# Side-chain choices in a minibinder for an Aliikangiella methyltransferase

The starting design is a 68-residue helical minibinder that rests its first two helices against the target, methylated-DNA--[protein]-cysteine S-methyltransferase from Aliikangiella.

Target sequence: MNESPVINTPVGKLQLFIESDRLVKIQLDSQAKLCQPQTKAGRLAHSQLDAYFQSAKNQFDLPVQGQGTEFQKRVWAALRNIPMGEVKTYGELAAQLDTSARAVGNACRRNPIPIVVPCHRIVSQAGLGGFAGETGGRLTAIKRSLLAHEGITIKQNKNQD

Starting design: SDQEFFIELRAITNEMPPEGREAMKRLLRRYWEYIRNYDPDSEESRRLRRELREEGERLRREYERAQQ

In silico complex, binder last:
Amino acid sequence: MNESPVINTPVGKLQLFIESDRLVKIQLDSQAKLCQPQTKAGRLAHSQLDAYFQSAKNQFDLPVQGQGTEFQKRVWAALRNIPMGEVKTYGELAAQLDTSARAVGNACRRNPIPIVVPCHRIVSQAGLGGFAGETGGRLTAIKRSLLAHEGITIKQNKNQD
Amino acid sequence: SDQEFFIELRAITNEMPPEGREAMKRLLRRYWEYIRNYDPDSEESRRLRRELREEGERLRREYERAQQ
């Protein structure tokens, strides 16, 4: 059963997309009306997101299935191995995957399941970097808020372009 | 909006002086409980919202002063 509930969180409304008993997408900063999950997978995702915002130490243990290329899936799997309270730079993850920082960045922008697949834990050498395809504004405020929740403060280098 | 305001407050929490940091953490927990239990027909919910917003503004001003 497929559904797309909308839940309220400390970082705004999230629209969850559930297909075949798996979380397949999270839309940040949704403007849709609140709608409770009706499936077991939707209720589980909601419950674990609530627990995460209660305490960042609560880990996600959810069946997820994001659509993407095999390379994108390798990047997203590597993101899931970055522990809460830690960050990596785009270059560090790129070295780990034997690829370029630009390729990692492109895959991160295409992450269909932010928060649960923690692309907010990837930062630039000079500062916060982008989030969900944006380098400023509301989505980067959400990234900063998620990192602060995890005990991390990222300072921006004023001379960075 | 309240949502945007509290997102920004969370983002600055660990940059606050220690006393303000603990007050901010308590505020953010209260806000989370408030939005989980929100009742639009309750005067108590509306009053709680105002209290949370006022405390949030006070703490943001403390942060801003600490940055000067």
């Amino acid at each position: 059963m497929n559904e797309s509930p909308v839940i309220n969180t400390p970082v705004g409304k999230l629209q969850l997309f559930i297909e075949s008993d798996r979380l397949v997408k999270i839309q940040l900063d949704s403007q849709a009306k609140l709608c409770q999950p009706q499936t077991k997978a939707g209720r589980l995702a909601h419950s674990q997101l609530d627990a995460y915002f209660q305490s960042a130490k609560n880990q996600f243990d959810l069946p997820v299935q994001g659509q993407g290329t095999e390379f994108q899936k390798r990047v997203w799997a590597a993101l899931r191995n970055i522990p809460m309270g830690e960050v990596k730079t785009y270059g560090e993850l790129a070295a780990q995957l034997d690829t370029s920082a630009r390729a990692v960045g492109n895959a991160c922008r295409r992450n269909p399941i932010p928060i649960v697949v923690p692309c907010h834990r990837i930062v630039s050498q000079a500062g916060l970097g982008g989030f969900a395809g944006e380098t400023g504004g509301r989505l980067t405020a959400i990234k900063r808020s998620l990192l602060a929740h995890e005990g991390i403060t990222i300072k921006q280098n004023k001379n960075q372009d | 909006s309240d949502q945007e305001f509290f997102i920004e407050l969370r983002a600055i929490t660990n940059e606050m002086p220690p006393e303000g940091r603990e007050a901010m953490k308590r505020l953010l927990r209260r806000y989370w409980e408030y939005i989980r239990n929100y009742d639009p027909d309750s005067e108590e919910s509306r009053r709680l919202r105002r209290e949370l917003r006022e405390e949030g503004e006070r703490l943001r001003r403390e942060y801003e002063r600490a940055q000067q």

Binder helix 1 lies along the target helix spanning R138 to H149, with I7 against target V11, A141 and I142. From binder helix 2, W32 covers the target's T9–P10 loop and helical residues D50, F53 and Q54.

All structures, gains, losses and ties described here are computed, not measured. Each candidate makes substitutions in the working design, the best binder so far, and is compared with it.

## Candidate 1

Problem: What do A11G, W32N and R49A do together?

Solution: The modelled interface improves, and all three carry forward. N32 covers less than tryptophan but keeps target P10 and hydrogen-bonds to target F53's backbone. G11 only grazes target R144, position 49 makes no lasting contact, and binder Y38 gains target L34. No single substitution can be credited.

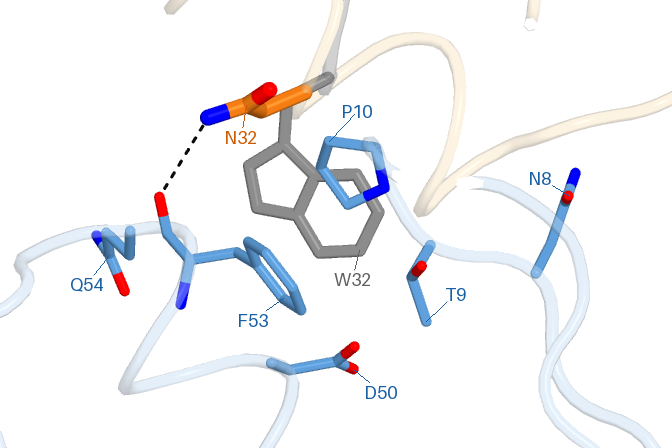
W32N beside target P10, D50, F53 and Q54, with the old side chain gray, the new one orange and target residues blue. Throughout, dashed lines are the polar contacts of just the one model drawn; the text goes by what most predictions agree on, which may be fewer bonds.

## Candidate 2

Problem: How does N32H fare in helix 2?

Solution: It scores far above the working design and replaces it. Histidine packs against target P10, D50, F53 and Q54, trading the hydrogen bond to F53 for one to D50. A compact polar ring seems to suit this partly polar patch. Binder R10 also gains a hydrogen bond to target H149, and I35 reaches target P10, while Y38 loses its contact.

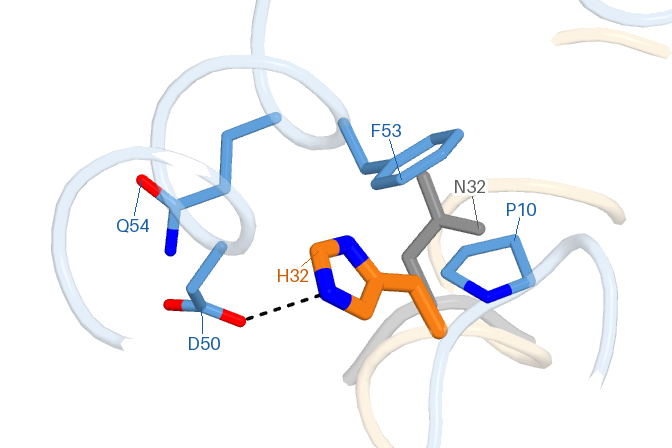
N32H with target P10, D50, F53 and Q54.

## Candidate 3

Problem: What follows from R10K, E15D and R36N?

Solution: The modelled interface deteriorates sharply. The original residues contact target S145 and H149 (R10), T153 (E15) and D50 (R36, a salt bridge). All three replacements are shorter, but the candidate cannot be placed reliably, so the cause is unresolved.

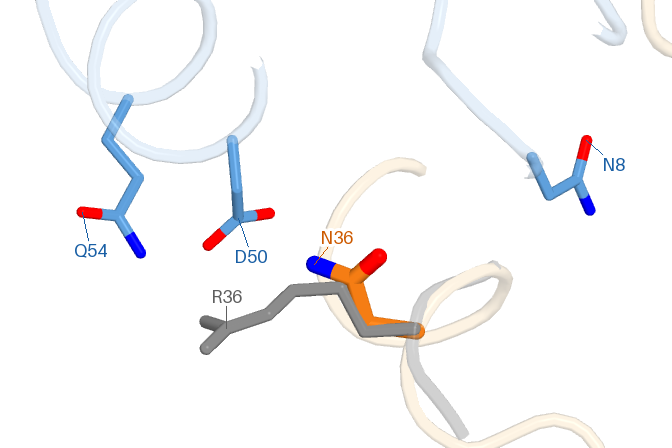
R36N laid onto the earlier design's pose, near target N8, D50 and Q54.

## Candidate 4

Problem: What happens with R10A in helix 1?

Solution: The candidate scores far below the working design. Alanine still touches target S145 but loses the hydrogen bond to H149, and a new salt bridge from binder E15 to target K155 does not compensate. A methyl group probably leaves this site underfilled.

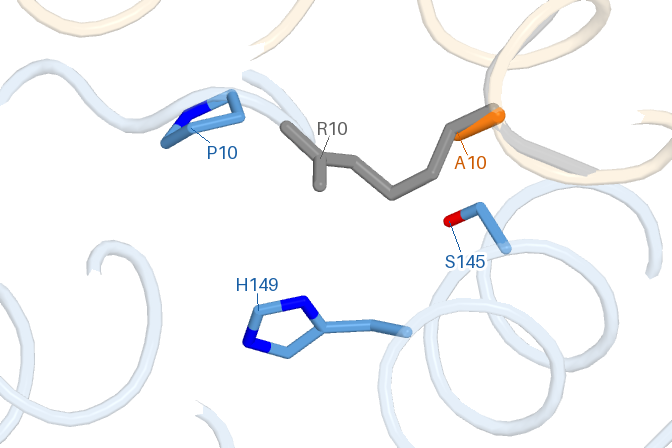
R10A with target P10, S145 and H149.

## Candidate 5

Problem: What does R60L do in helix 3?

Solution: The modelled interface deteriorates greatly. Neither residue has a lasting contact with the target, so the contacts do not explain the drop.

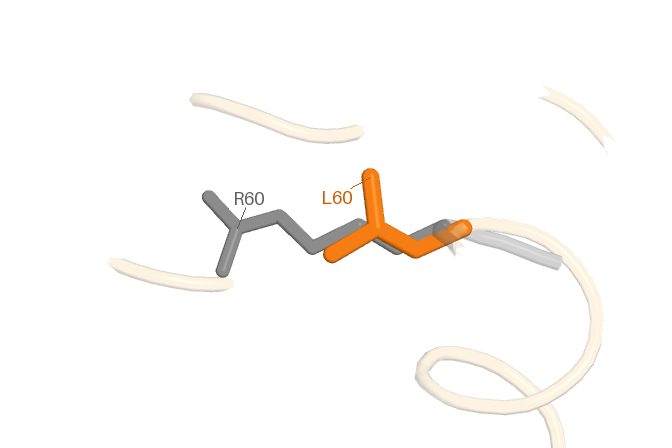
R60L, with no target residue near enough to draw.

## Candidate 6

Problem: How do E4L, R10Q and R36N fare?

Solution: They score below the working design. L4 still touches target R138 and N36 hydrogen-bonds to target D50, but both salt bridges disappear. Q10 touches target S145 and H149 without arginine's hydrogen bond, while binder Q3 gains one to R138. The lost charge pairs are plausible causes, though neither is isolated.

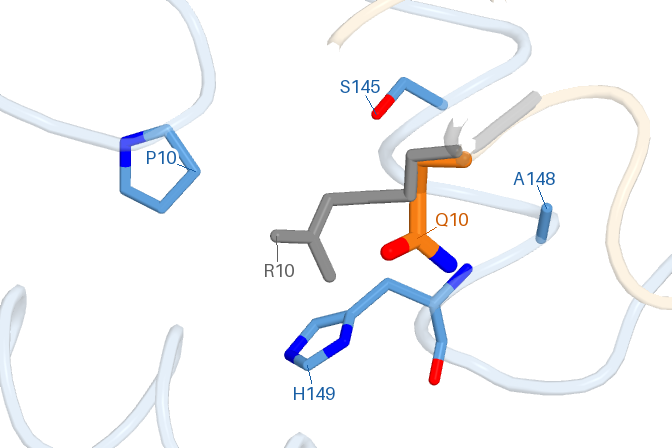
R10Q with target P10, S145, A148 and H149.

## Candidate 7

Problem: What comes of Q3D, R10F and H32W?

Solution: The modelled interface deteriorates steeply, and the binder shifts. D3 sits near the like charge of target D29, and F10 lies against target P10, V11, F53 and H149. W32 contacts target P10 and G12, abandoning the D50 patch, while binder E15 and I35 lose contacts. Repulsion and added bulk may both contribute.

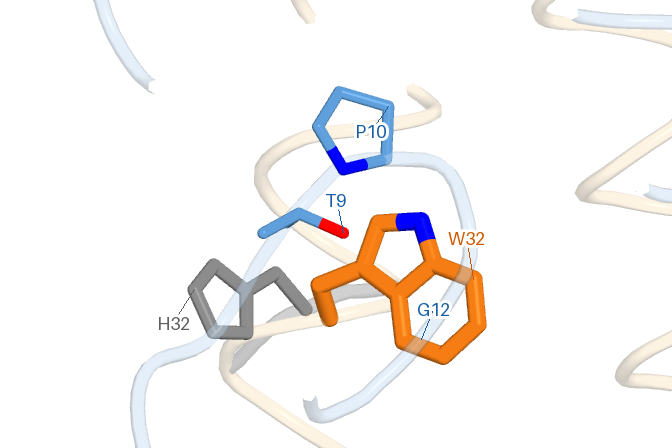
H32W with target T9, P10 and G12, the old binder laid onto the new pose.

## Candidate 8

Problem: What is the effect of Q3T, R10I and G11A?

Solution: This candidate scores above the working design and takes its place. I10 gives up the hydrogen bond to target H149 but packs against P10 as well as S145. The restored A11 meets target R144, while T3 only brushes the target. Better nonpolar packing may explain the gain, which belongs to the set.

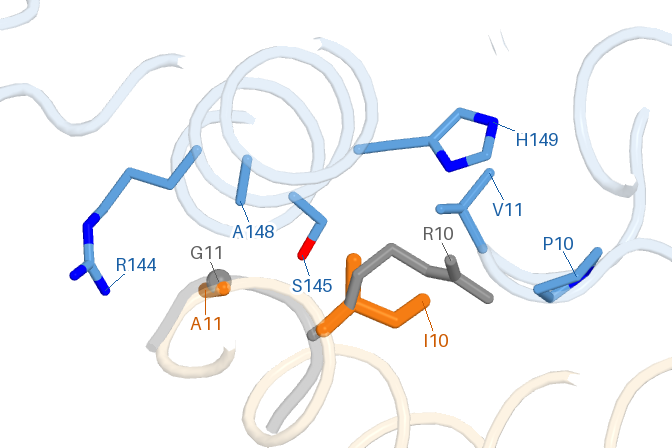
R10I and G11A with target P10, V11, R144, S145, A148 and H149.

## Candidate 9

Problem: How does the binder respond to I7V, H32Y and I35M?

Solution: It scores far below the working design. V7 loses target R138, Y32 keeps the hydrogen bond to target D50 but loses F53, and M35 holds target N8 while releasing T9 and P10. Binder R36 also stops packing against D50. Thinner packing on both helices probably accounts for the loss.

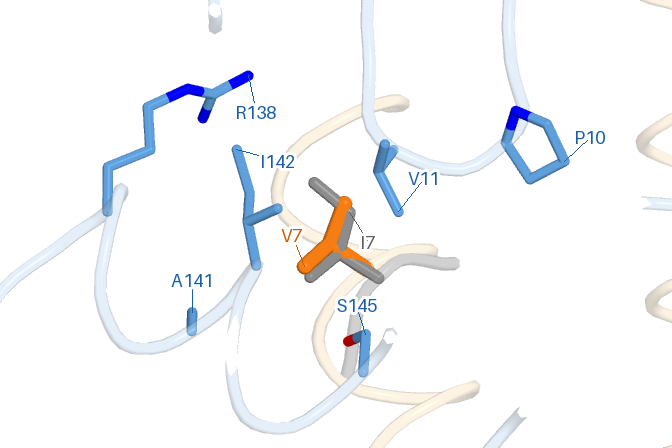
I7V with target P10, V11, R138, A141, I142 and S145.

## Candidate 10

Problem: What does I10S change?

Solution: The modelled interface deteriorates. Serine hydrogen-bonds to target S145 but loses the packing against P10, and binder I7's backbone hydrogen bond to S145 disappears. As with alanine, a small side chain seems insufficient here.

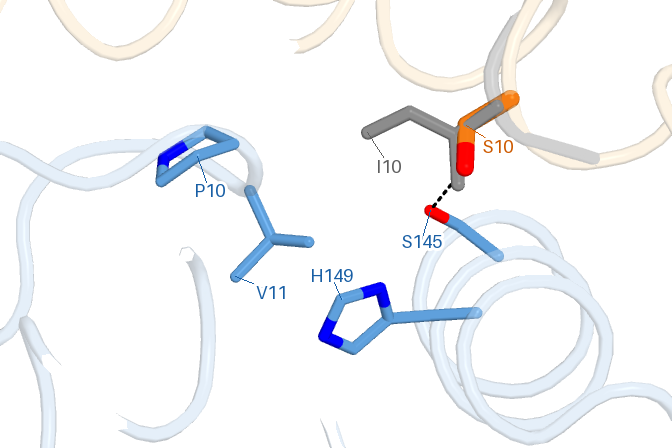
I10S with target P10, V11, S145 and H149.

## Candidate 11

Problem: What happens with N14P in helix 1?

Solution: The result falls far below the working design. Proline touches target A148 but cannot donate asparagine's hydrogen bond to that residue's backbone. It may also distort the binder's helix.

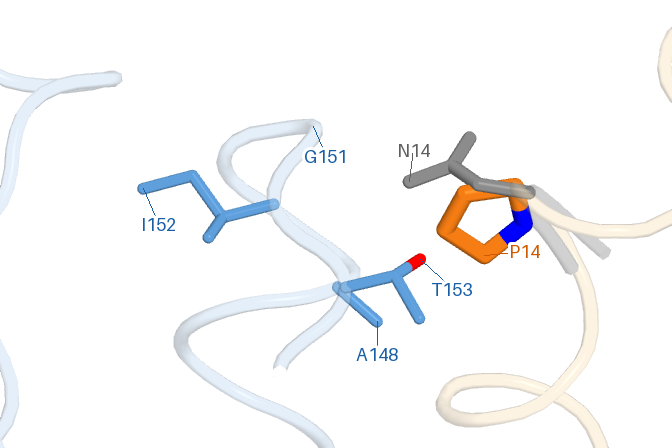
N14P with target A148, G151, I152 and T153.

## Candidate 12

Problem: How does E4D fare in helix 1?

Solution: The modelled interface is essentially unchanged, and E4 stays. Aspartate keeps both the packing and the salt bridge with target R138, whose flexible side chain can presumably reach either acid.

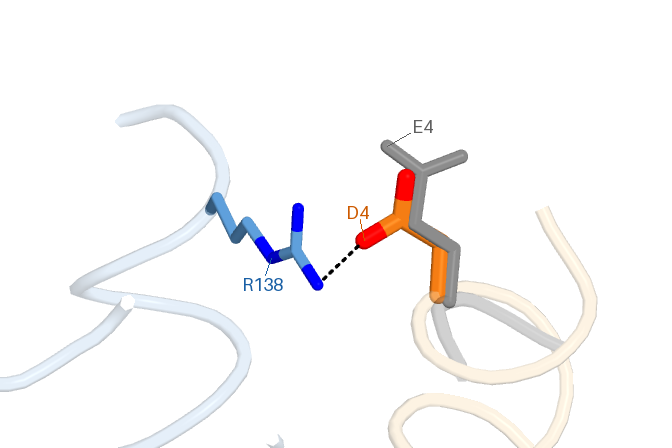
E4D with target R138.

## Candidate 13

Problem: What do I10M, E15D and R36K do together?

Solution: They score below the working design. M10 adds target V11 and H149, and binder A11 gains target S145, though I7 loses its backbone hydrogen bond. D15 scarcely reaches target T153, and K36 loses the salt bridge to target D50. Keeping a charge apparently does not guarantee keeping its contact.

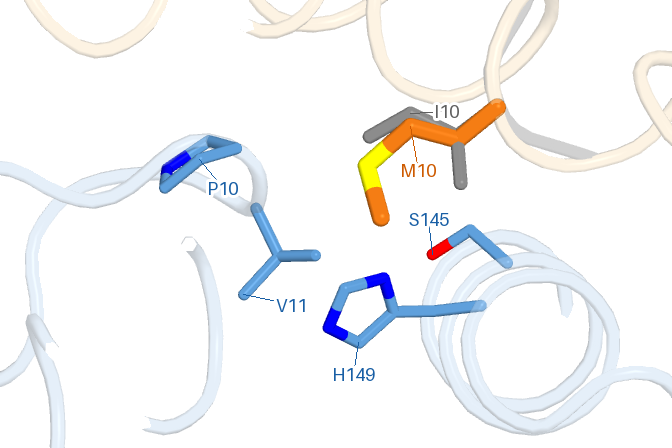
I10M with target P10, V11, S145 and H149.

## Candidate 14

Problem: What follows from R29E in helix 2?

Solution: The candidate scores about level with the working design, which keeps R29. Neither residue holds a contact with the target, consistent with the charge reversal mattering little.

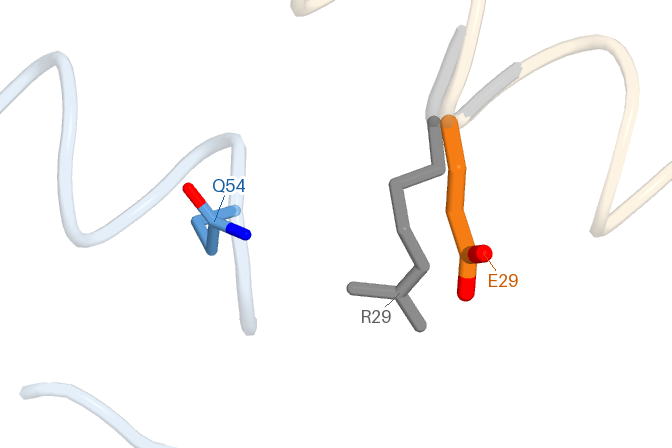
R29E near target Q54.

## Candidate 15

Problem: What does I10M do alone?

Solution: The modelled interface holds steady, and I10 stays. Methionine keeps target S145 and trades P10 for F53 and H149. Binder A11 again gains S145 and I7 again loses its hydrogen bond, so that bond seems dispensable. This suggests that E15D, R36K or both drive the decline in candidate 13.

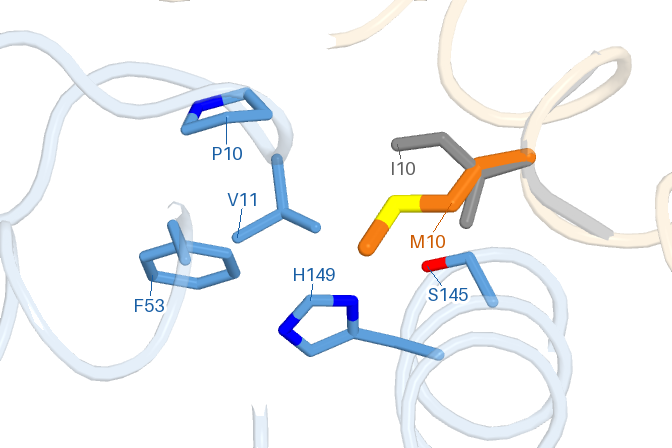
I10M with target P10, V11, F53, S145 and H149.

## Candidate 16

Problem: What is the effect of I7W in helix 1?

Solution: The modelled interface deteriorates drastically, and no reliable placement emerges. Isoleucine nestles among target V11, R138, A141 and I142, a largely nonpolar site that is probably too tight for tryptophan.

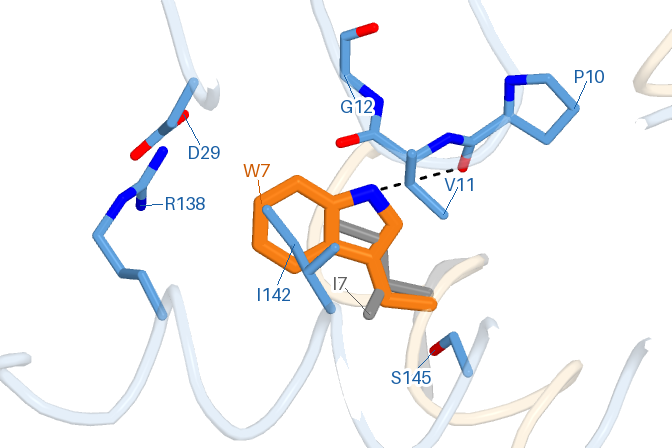
I7W with target P10, V11, G12, D29, R138, I142 and S145.

## What this target wants

The best design overall is candidate 8, which differs from the start by Q3T, R10I, W32H and R49A. It scores far above the starting design, with a confidently predicted interface.

Final design: SDTEFFIELIAITNEMPPEGREAMKRLLRRYHEYIRNYDPDSEESRRLARELREEGERLRREYERAQQ

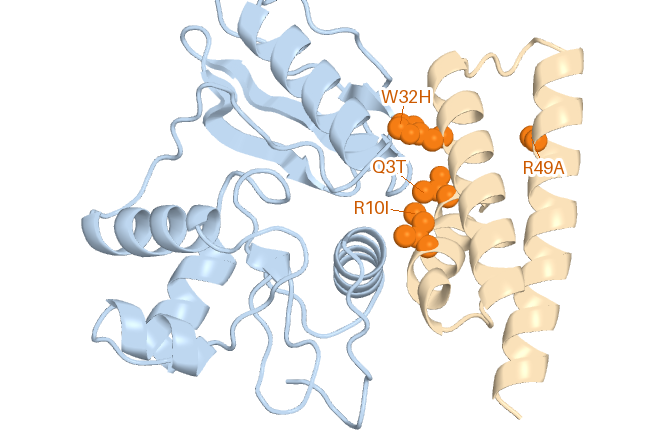
The final complex, with the target pale blue, the binder pale orange and side chains that differ from the start as orange spheres.

On binder helix 1, the predictions favor isoleucine at 7 against target V11 and I142, and a substantial nonpolar side chain, isoleucine or methionine, at 10 beside target S145. Either acid at 4 pairs with target R138, and N14 hydrogen-bonds to the backbone of target A148. A11 and E15 meet target R144 and T153, though neither is tested alone.

On binder helix 2, the clearest preference is histidine at 32, which combines ring packing with a hydrogen bond to target D50. I35 covers the target's N8–P10 stretch and R36 pairs with D50, with support only from combined substitutions.

The predictions disfavor tryptophan at binder position 7, alanine or serine at 10, proline at 14 and, for reasons the contacts do not reveal, leucine at 60.